Student: How does a nanobody grip a mostly helical surface where oily side chains lie among arginines, lysines and small polar groups? The target is a Sigma-70 family RNA polymerase sigma factor from Rikenellaceae.

Target sequence: MQVSFLWERFKKGDAAAFETLYNNHIDELLRYGSRFTRDTTLIEDCIHDLFVRLYERRDSLNSPNSLKAYLLTSLRREILLNIKRQNVPQKDISQSEFILDIDIEQAIIRSELKQEQLEQVQQVIDSLSDRQREVIFLSFYNGLSNDEISQILGINNQSVRNLLSQGLKRMRSETQLPSLLLITTLSKFI

Starting nanobody, our initial template: QVQLVETGGGLVQPGGSLKLSCAASGSSPRILAMGWYRQAPGKQRELVATMLQDFFEISEDSVKGRFTISRDNAKNTVYLQMNSLKPEDTAVYYCNAVLVYNPAEEYWGQGTQVTVSS

Predicted complex (target, then binder):
């Protein structure tokens, strides 16, 4: 079902359309939220609050150019606010780190890569900045354009391109993987 | 499903030029990367050049300065301008596309022969 058709029915109060919007996006939202925190209850609460707010305000909302980017922007804000609120007495700066992990077990099962190669890629990923890891995740897992990522992160398009380029160049230079294998590993296992 | 249709191969003399073209059809999913690989007789398939999105190029050192990759994302088409061709560039050239989904999918064209004959 196309997003624009589904969105218009949702705005008219169609409960089946709302459920379909939720079901179409819930797995992606859960995966993105898990990159900020392992507190699954917090993630689920933020997602539910997001959809309640979306439903309550449906009459006044314009159709977004990208529903996916709108939902991710909203979730990102909610999760970061809740992490900051919970961690104010602690050093909040380090606790908003973005987690980017390769599913090494699945990559070993489903590819010709060895554990040592995957651990090397993961070590390089761990050395990247939080912003670099987030841009890579949004580009490779979520398939967002640089304009959509710019909207989610609140930075300009050139900054998104620079972060992506810097991260990818570093992974190419510091791993022993052929470029195709690196691209497909990121696309399939993060 | 995505299908990749390659054109532009052929026979050229050393120093000549060719432009390869590859169009992706049936693609409503976003294509993360489009590019070119080649396989010479008796060798493994190797990357020639690929472009992630519309800007980030990865290319083999031996073709830098001679080959230029470009994409027209509106047409889902990738091009490879090959200049100053050498006999060692003789190979079957394959178009490759990586789509962004979970799980991601990779597609290959049927290949087009490039022969650089002295």
């Amino acid at each position: 079902m196309q997003v624009s058709f589904l969105w218009e029915r949702f705005k008219k109060g169609d409960a089946a359309a709302f459920e379909t919007l939720y079901n179409n996006h819930i797995d992606e939202l859960l995966r993105y939220g898990s990159r900020f925190t392992r507190d699954t209850t917090l993630i689920e609460d933020c997602i539910h609050d997001l959809f309640v707010r979306l439903y309550e305000r449906r009459d006044s909302l314009n159709s977004p150019n990208s529903l996916k980017a709108y939902l991710l922007t909203s979730l990102r804000r909610e999760i970061l606010l809740n992490i900051k609120r919970q961690n104010v007495p602690q050093k909040d700066i380090s606790q908003s780190e973005f987690i980017l992990d390769i599913d090494i077990e699945q990559a070993i099962i489903r590819s010709e890569l060895k554990q040592e190669q995957l651990e090397q890629v993961q070590q390089v990923i761990d050395s990247l900045s939080d912003r670099q890891r987030e841009v890579i995740f949004l580009s490779f897992y979520n398939g967002l354009s640089n304009d959509e990522i710019s909207q989610i992160l609140g930075i300009n398009n050139q900054s998104v391109r620079n972060l992506l380029s810097q991260g990818l160049k570093r992974m190419r230079s510091e791993t022993q993987l052929p470029s195709l294998l690196l691209i497909t590993t990121l696309s399939k296992f993060i | 499903q995505v299908q990749l249709v390659e054109t532009g191969g052929g026979l050229v003399q050393p120093g000549g030029s060719l432009k390869l073209s590859c169009a992706a059809s049936g693609s409503s999913p976003r294509i993360l990367a489009m590019g070119w690989y080649r396989q010479a007789p008796g060798k493994q398939r190797e990357l020639v050049a690929t472009m992630l999105q519309d800007f980030f190029e990865i290319s083999e050192d031996s073709v830098k300065g001679r080959f230029t990759i470009s994409r027209d994302n509106a047409k889902n088409t990738v091009y490879l301008q090959m200049n100053s061709l050498k006999p060692e560039d003789t190979a079957v050239y394959y178009c490759n596309a990586v789509l962004v989904y979970n799980p991601a999918e990779e597609y290959w064209g049927q290949g087009t022969q490039v022969t650089v004959s002295s």

Tutor: It has to bury nonpolar surface without stranding polar groups. The structures here are computed, so every effect on binding is a prediction, not a measurement.

Student: The binder's L52, in CDR2, rests against target F140. What does L52→N do?

Tutor: It is predicted to be strongly deleterious. The mutant cannot be placed reliably on the target, perhaps because a polar amide covers an aromatic ring poorly.

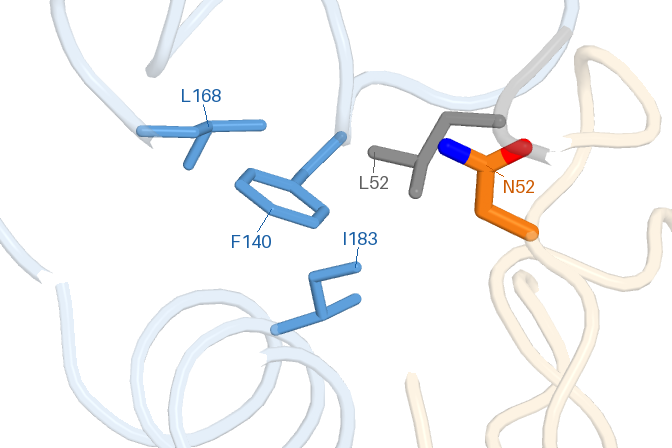
L52→N, with the old side chain gray, the new one orange, and target F140, L168 and I183 blue. In every panel, a dashed line is a polar contact in that particular model; the text goes by what most predictions agree on, which may be fewer bonds.

Student: Binder F55 lies against target R161 and L164. What about F55→T?

Tutor: The prediction is strongly deleterious, with no dependable bound arrangement. Threonine is probably too short to cover those side chains.

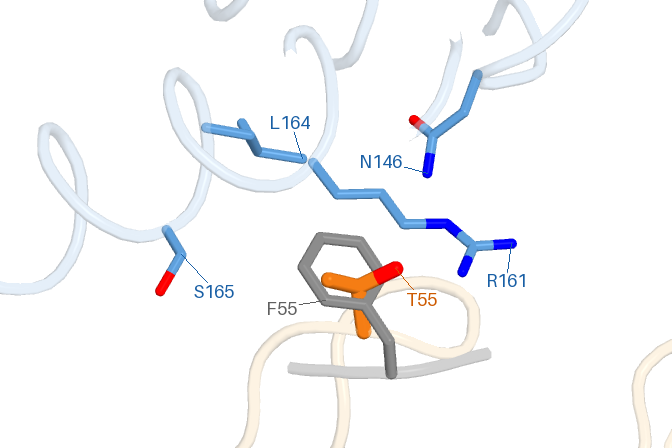
F55→T beside target R161 and L164.

Student: In CDR3, Y101 only grazes target S187. And Y101→N?

Tutor: That is predicted to be neutral, so the template stays. Asparagine also grazes S187, suggesting the ring adds little direct contact.

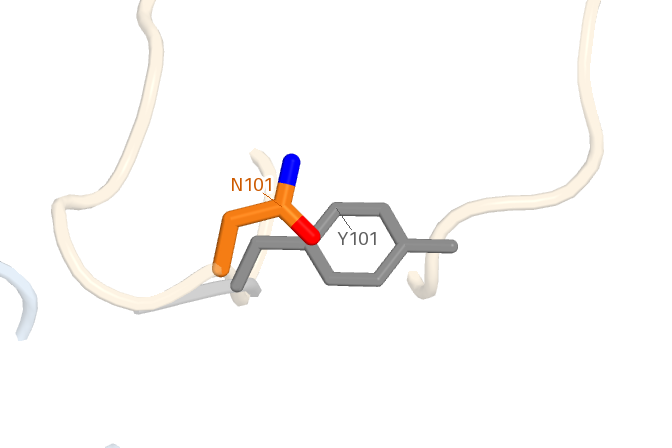
Y101→N, with no target residue near enough to draw.

Student: What of I58→L, where CDR2 meets target R172, S179 and I183?

Tutor: It too is predicted to be neutral, and isn't adopted. Leucine touches the same residues, plausibly because its size and chemistry are similar.

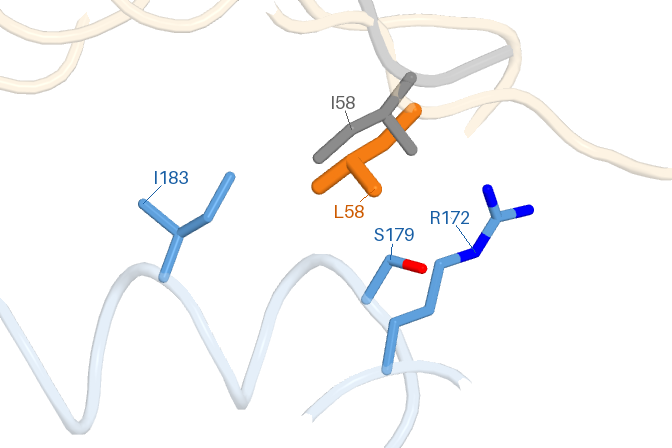
I58→L among target R172, S179 and I183.

Student: Binder V100 touches target G143, while binder N102 leans on and hydrogen-bonds to target Y141. How does V100→A + N102→P fare?

Tutor: The pair is predicted to be beneficial and becomes the template. A100 skims the target from S139 to G143, plus S187, and P102 rests on Y141 without the hydrogen bond. Alanine may ease crowding, or proline may stiffen CDR3, but neither substitution can take the credit alone.

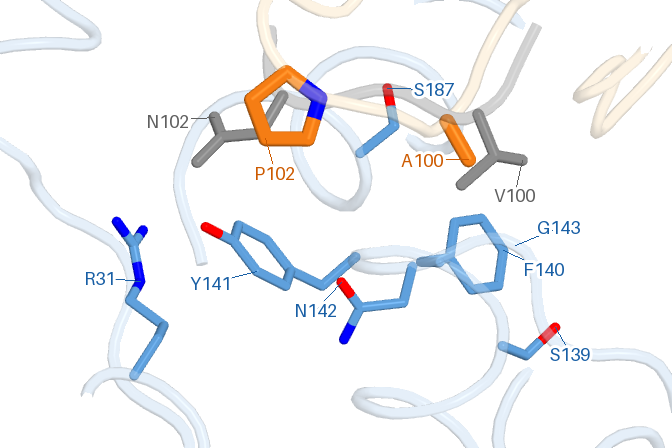
V100→A + N102→P near target Y141, G143 and S187.

Student: L32, in CDR1, contacts target F140. What happens with L32→A?

Tutor: This is predicted to be deleterious. Alanine still reaches F140, but binder Q53 loses its hydrogen bond to target N146, and binder A104 leaves target S187. Leucine's bulk may help seat the other loops.

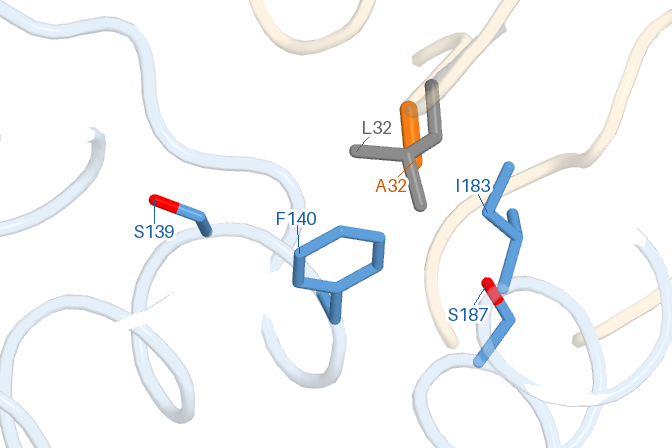
L32→A near target F140, I183 and S187.

Student: Binder Y101 now brushes target Y141. How about Y101→M?

Tutor: Methionine is predicted to be deleterious. It finds no lasting partner, and although binder I58 gains target I183, V98 loses target T184, and E106 and W108 lose target L180. The local contacts don't explain why it fares worse than asparagine did in the earlier template.

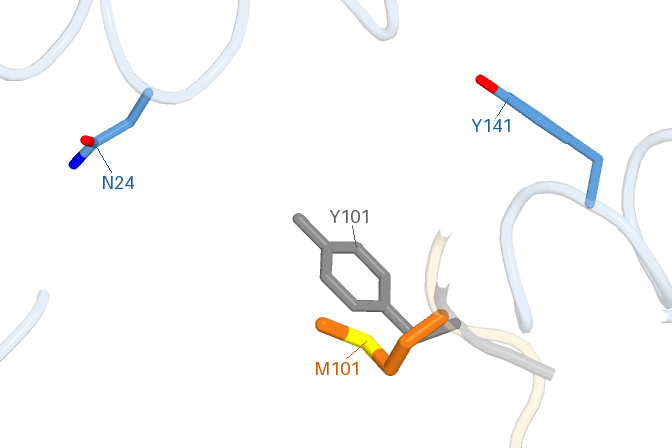
Y101→M with target N24 and Y141.

Student: And F55→Y + Y101→V, replacing the ring on target R161 and L164 and the one brushing Y141?

Tutor: Together they are predicted to be strongly deleterious. Y55 keeps R161 but leaves L164 and hydrogen-bonds to target N146, which loses its bond to binder Q53. V101 makes no persistent contact. The new hydroxyl may compete with Q53, though the two substitutions' effects can't be separated.

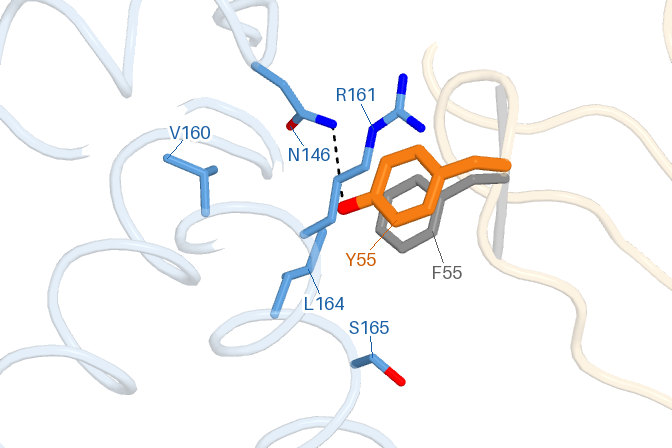
F55→Y beside target N146, R161 and L164.

Student: What does F55→I do at that same R161 and L164 patch?

Tutor: It is predicted to be strongly deleterious. Isoleucine holds only R161, while binder Q53, F56 and I58 lose contacts with target L144, S165 and R172, respectively. Hydrophobicity alone seems insufficient; the flat ring probably positions much of CDR2.

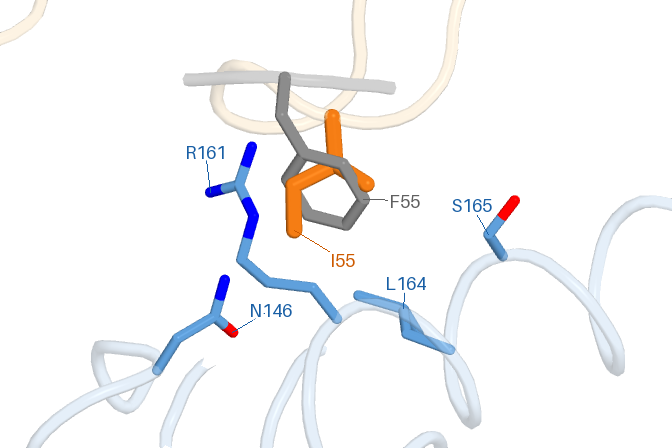
F55→I beside target R161, L164 and S165.

Student: Binder A100 skims target S139 to G143 and S187. What about A100→E?

Tutor: That mutant is predicted to be strongly deleterious and has no trustworthy docked structure. A longer, charged side chain probably cannot fit so near the target backbone.

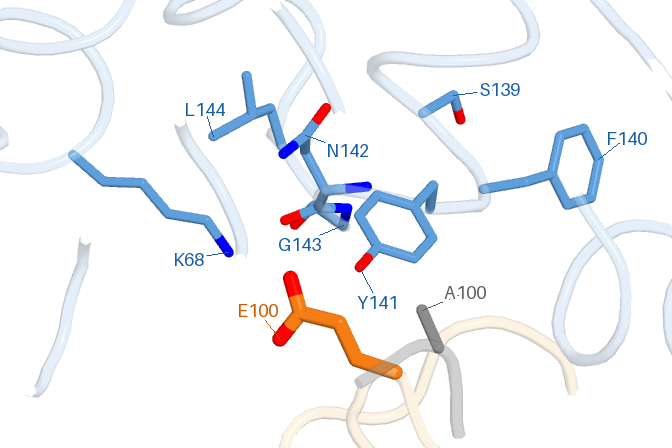
A100→E with target K68 and S139 through L144.

Student: Binder Q53 hydrogen-bonds to target S139, N146 and the L144 backbone, and F56 covers target S165, L168 and K169. What of Q53→H + F56→T?

Tutor: The combination is predicted to be strongly deleterious, leaving the binding geometry uncertain. Losing the amide's bonds, the ring's coverage, or both could be responsible.

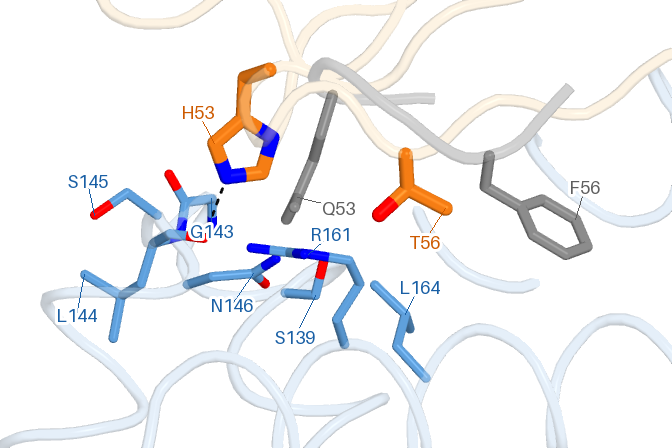
Q53→H + F56→T, with target residues including S139, L144 and N146.

Student: Binder I58 currently touches target R172 and S179. What does I58→E do?

Tutor: It is predicted to be beneficial and joins the template. Glutamate still lies along R172, adding a salt bridge to it and a hydrogen bond to S179. These polar partners likely suit it better than they suit isoleucine or leucine. Among other shifts, binder L32 and A33 gain target I183, and framework L47 gains target P178.

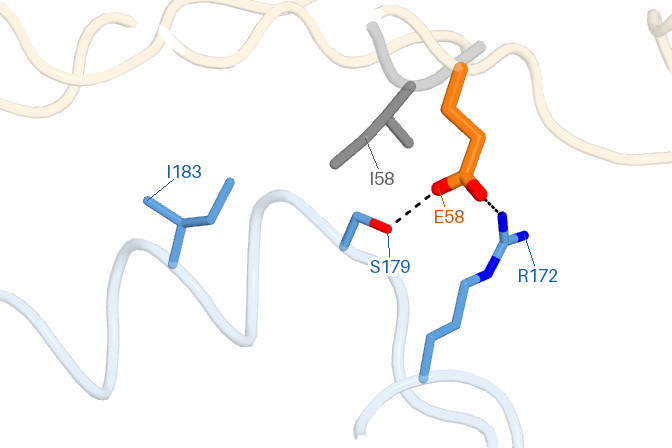
I58→E among target R172, S179 and I183.

Student: So binder L32 touches target F140 and I183, and A33 touches I183. How does L32→F + A33→G fare?

Tutor: The prediction is deleterious. F32 adds target S139, while G33 gives up I183 and only grazes target L180. Binder D54 gains a salt bridge to target R161, but framework Y37 and L47 lose L180. The nanobody may be sitting differently, through either substitution.

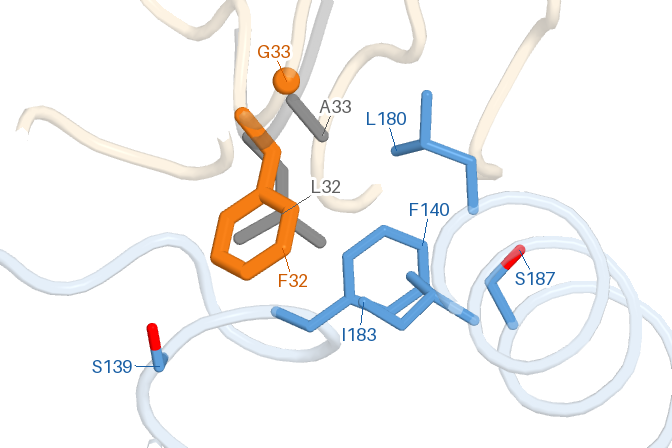
L32→F + A33→G near target S139, F140, L180 and I183.

Student: In this template, binder P102 has no consistent target partner. And P102→S?

Tutor: Serine is predicted to be neutral, so proline stays. S102 contacts target Y141 and hydrogen-bonds to its backbone, a gain perhaps offset by a looser loop.

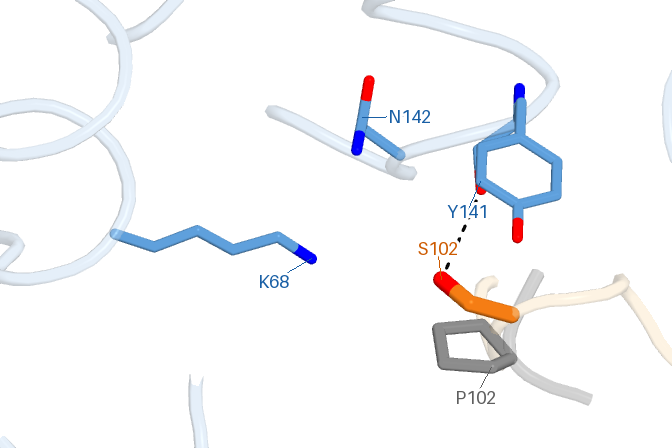
P102→S near target K68, Y141 and N142.

Student: A104, in CDR3, sits against target S187 and K188. What happens with A104→G?

Tutor: This is predicted to be beneficial and is carried forward. Glycine's backbone hydrogen-bonds to S187, including its main chain, and binder P103 settles on target Y141, although Q53 loses target S139 and V98 loses target T184. Removing the methyl group probably lets the loop approach more closely.

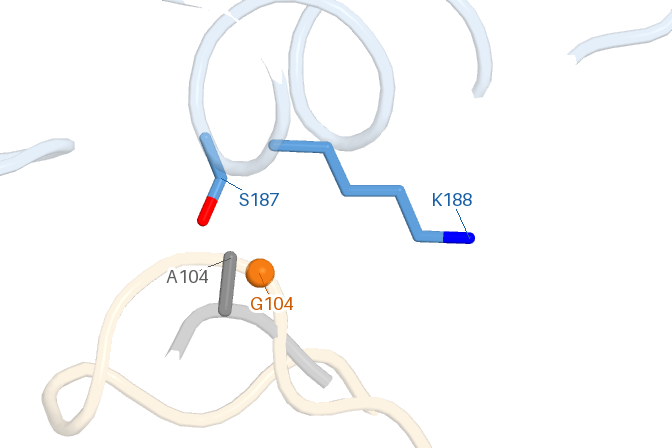
A104→G beside target S187 and K188.

Student: Binder G35 just reaches target L180, and F55 still covers target R161 and L164. What about G35→L + F55→P?

Tutor: They are predicted to be strongly deleterious together. L35 presses on L180 while binder Y37 loses it, and P55 retains only L164. Removing the ring is a likely cause, given the other F55 mutants, but leucine may also crowd the framework.

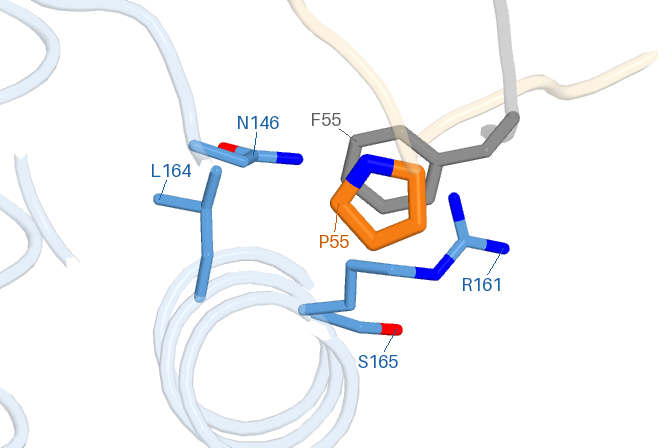
F55→P beside target R161 and L164.

Student: Binder E58 pairs with target R172 and hydrogen-bonds to S179. What does E58→S do?

Tutor: It is predicted to be neutral, and the template keeps glutamate. Serine preserves the S179 bond, and the backbone of binder S59 bonds to R172. Satisfying these polar groups therefore seems to matter more than the charge itself.

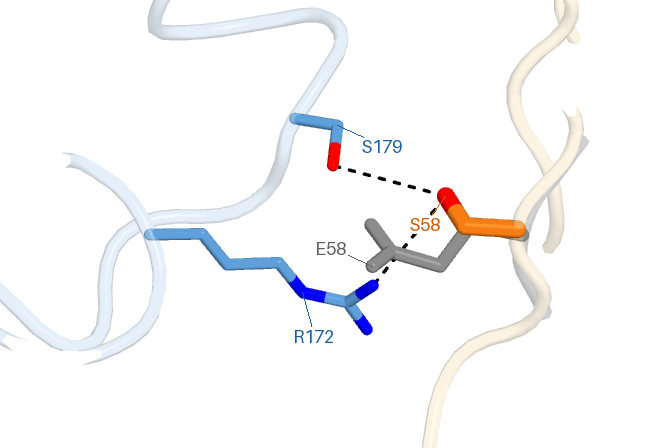
E58→S beside target R172 and S179.

Student: R30, in CDR1, hydrogen-bonds to the backbone of target G143 and touches S145. And R30→P?

Tutor: That is predicted to be neutral and isn't kept. Proline has no stable contact, but binder Q53 regains target S139 and A100 meets G143, which may compensate.

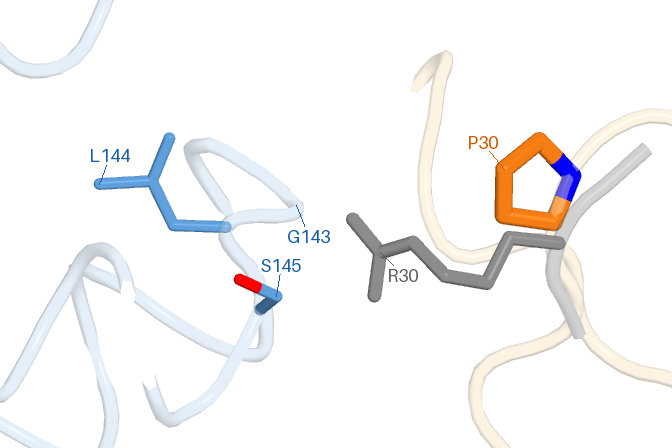
R30→P near target G143, L144 and S145.

Student: Which design comes out best overall?

Tutor: The one carrying I58→E + V100→A + N102→P + A104→G. Relative to the start, that set is predicted to be strongly beneficial, and its interface is modelled with confidence.

Final sequence: QVQLVETGGGLVQPGGSLKLSCAASGSSPRILAMGWYRQAPGKQRELVATMLQDFFEESEDSVKGRFTISRDNAKNTVYLQMNSLKPEDTAVYYCNAVLAYPPGEEYWGQGTQVTVSS

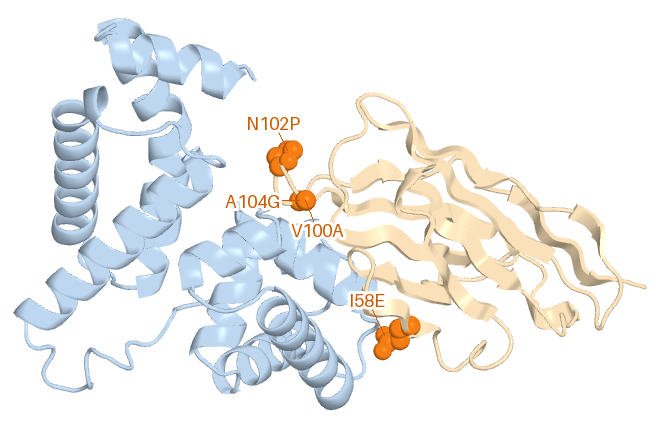
The final complex, with the target pale blue, the binder pale orange and side chains that differ from the start as orange spheres.

Student: What does this target want from a binder?

Tutor: The predictions favor a hydrophobic core, with binder L32 and L52 on target F140 and I183, and framework Y37 and L47 on target L180. They favor phenylalanine at binder position 55, across target R161 and L164. Nearby, binder F56 covers target S165, L168 and K169, and Q53 bonds to target N146, though those two were only changed together.

Binder position 58 does best with a polar side chain, glutamate or serine, facing target R172 and S179. CDR3 does well with alanine at 100, proline or serine at 102, and glycine at 104, whose backbone meets target S187.

They argue against asparagine at 52, alanine at 32, glutamate at 100, methionine at 101, and replacing F55. An extra hydrogen bond or salt bridge is no guarantee of better predicted binding, especially when core packing is lost along the way.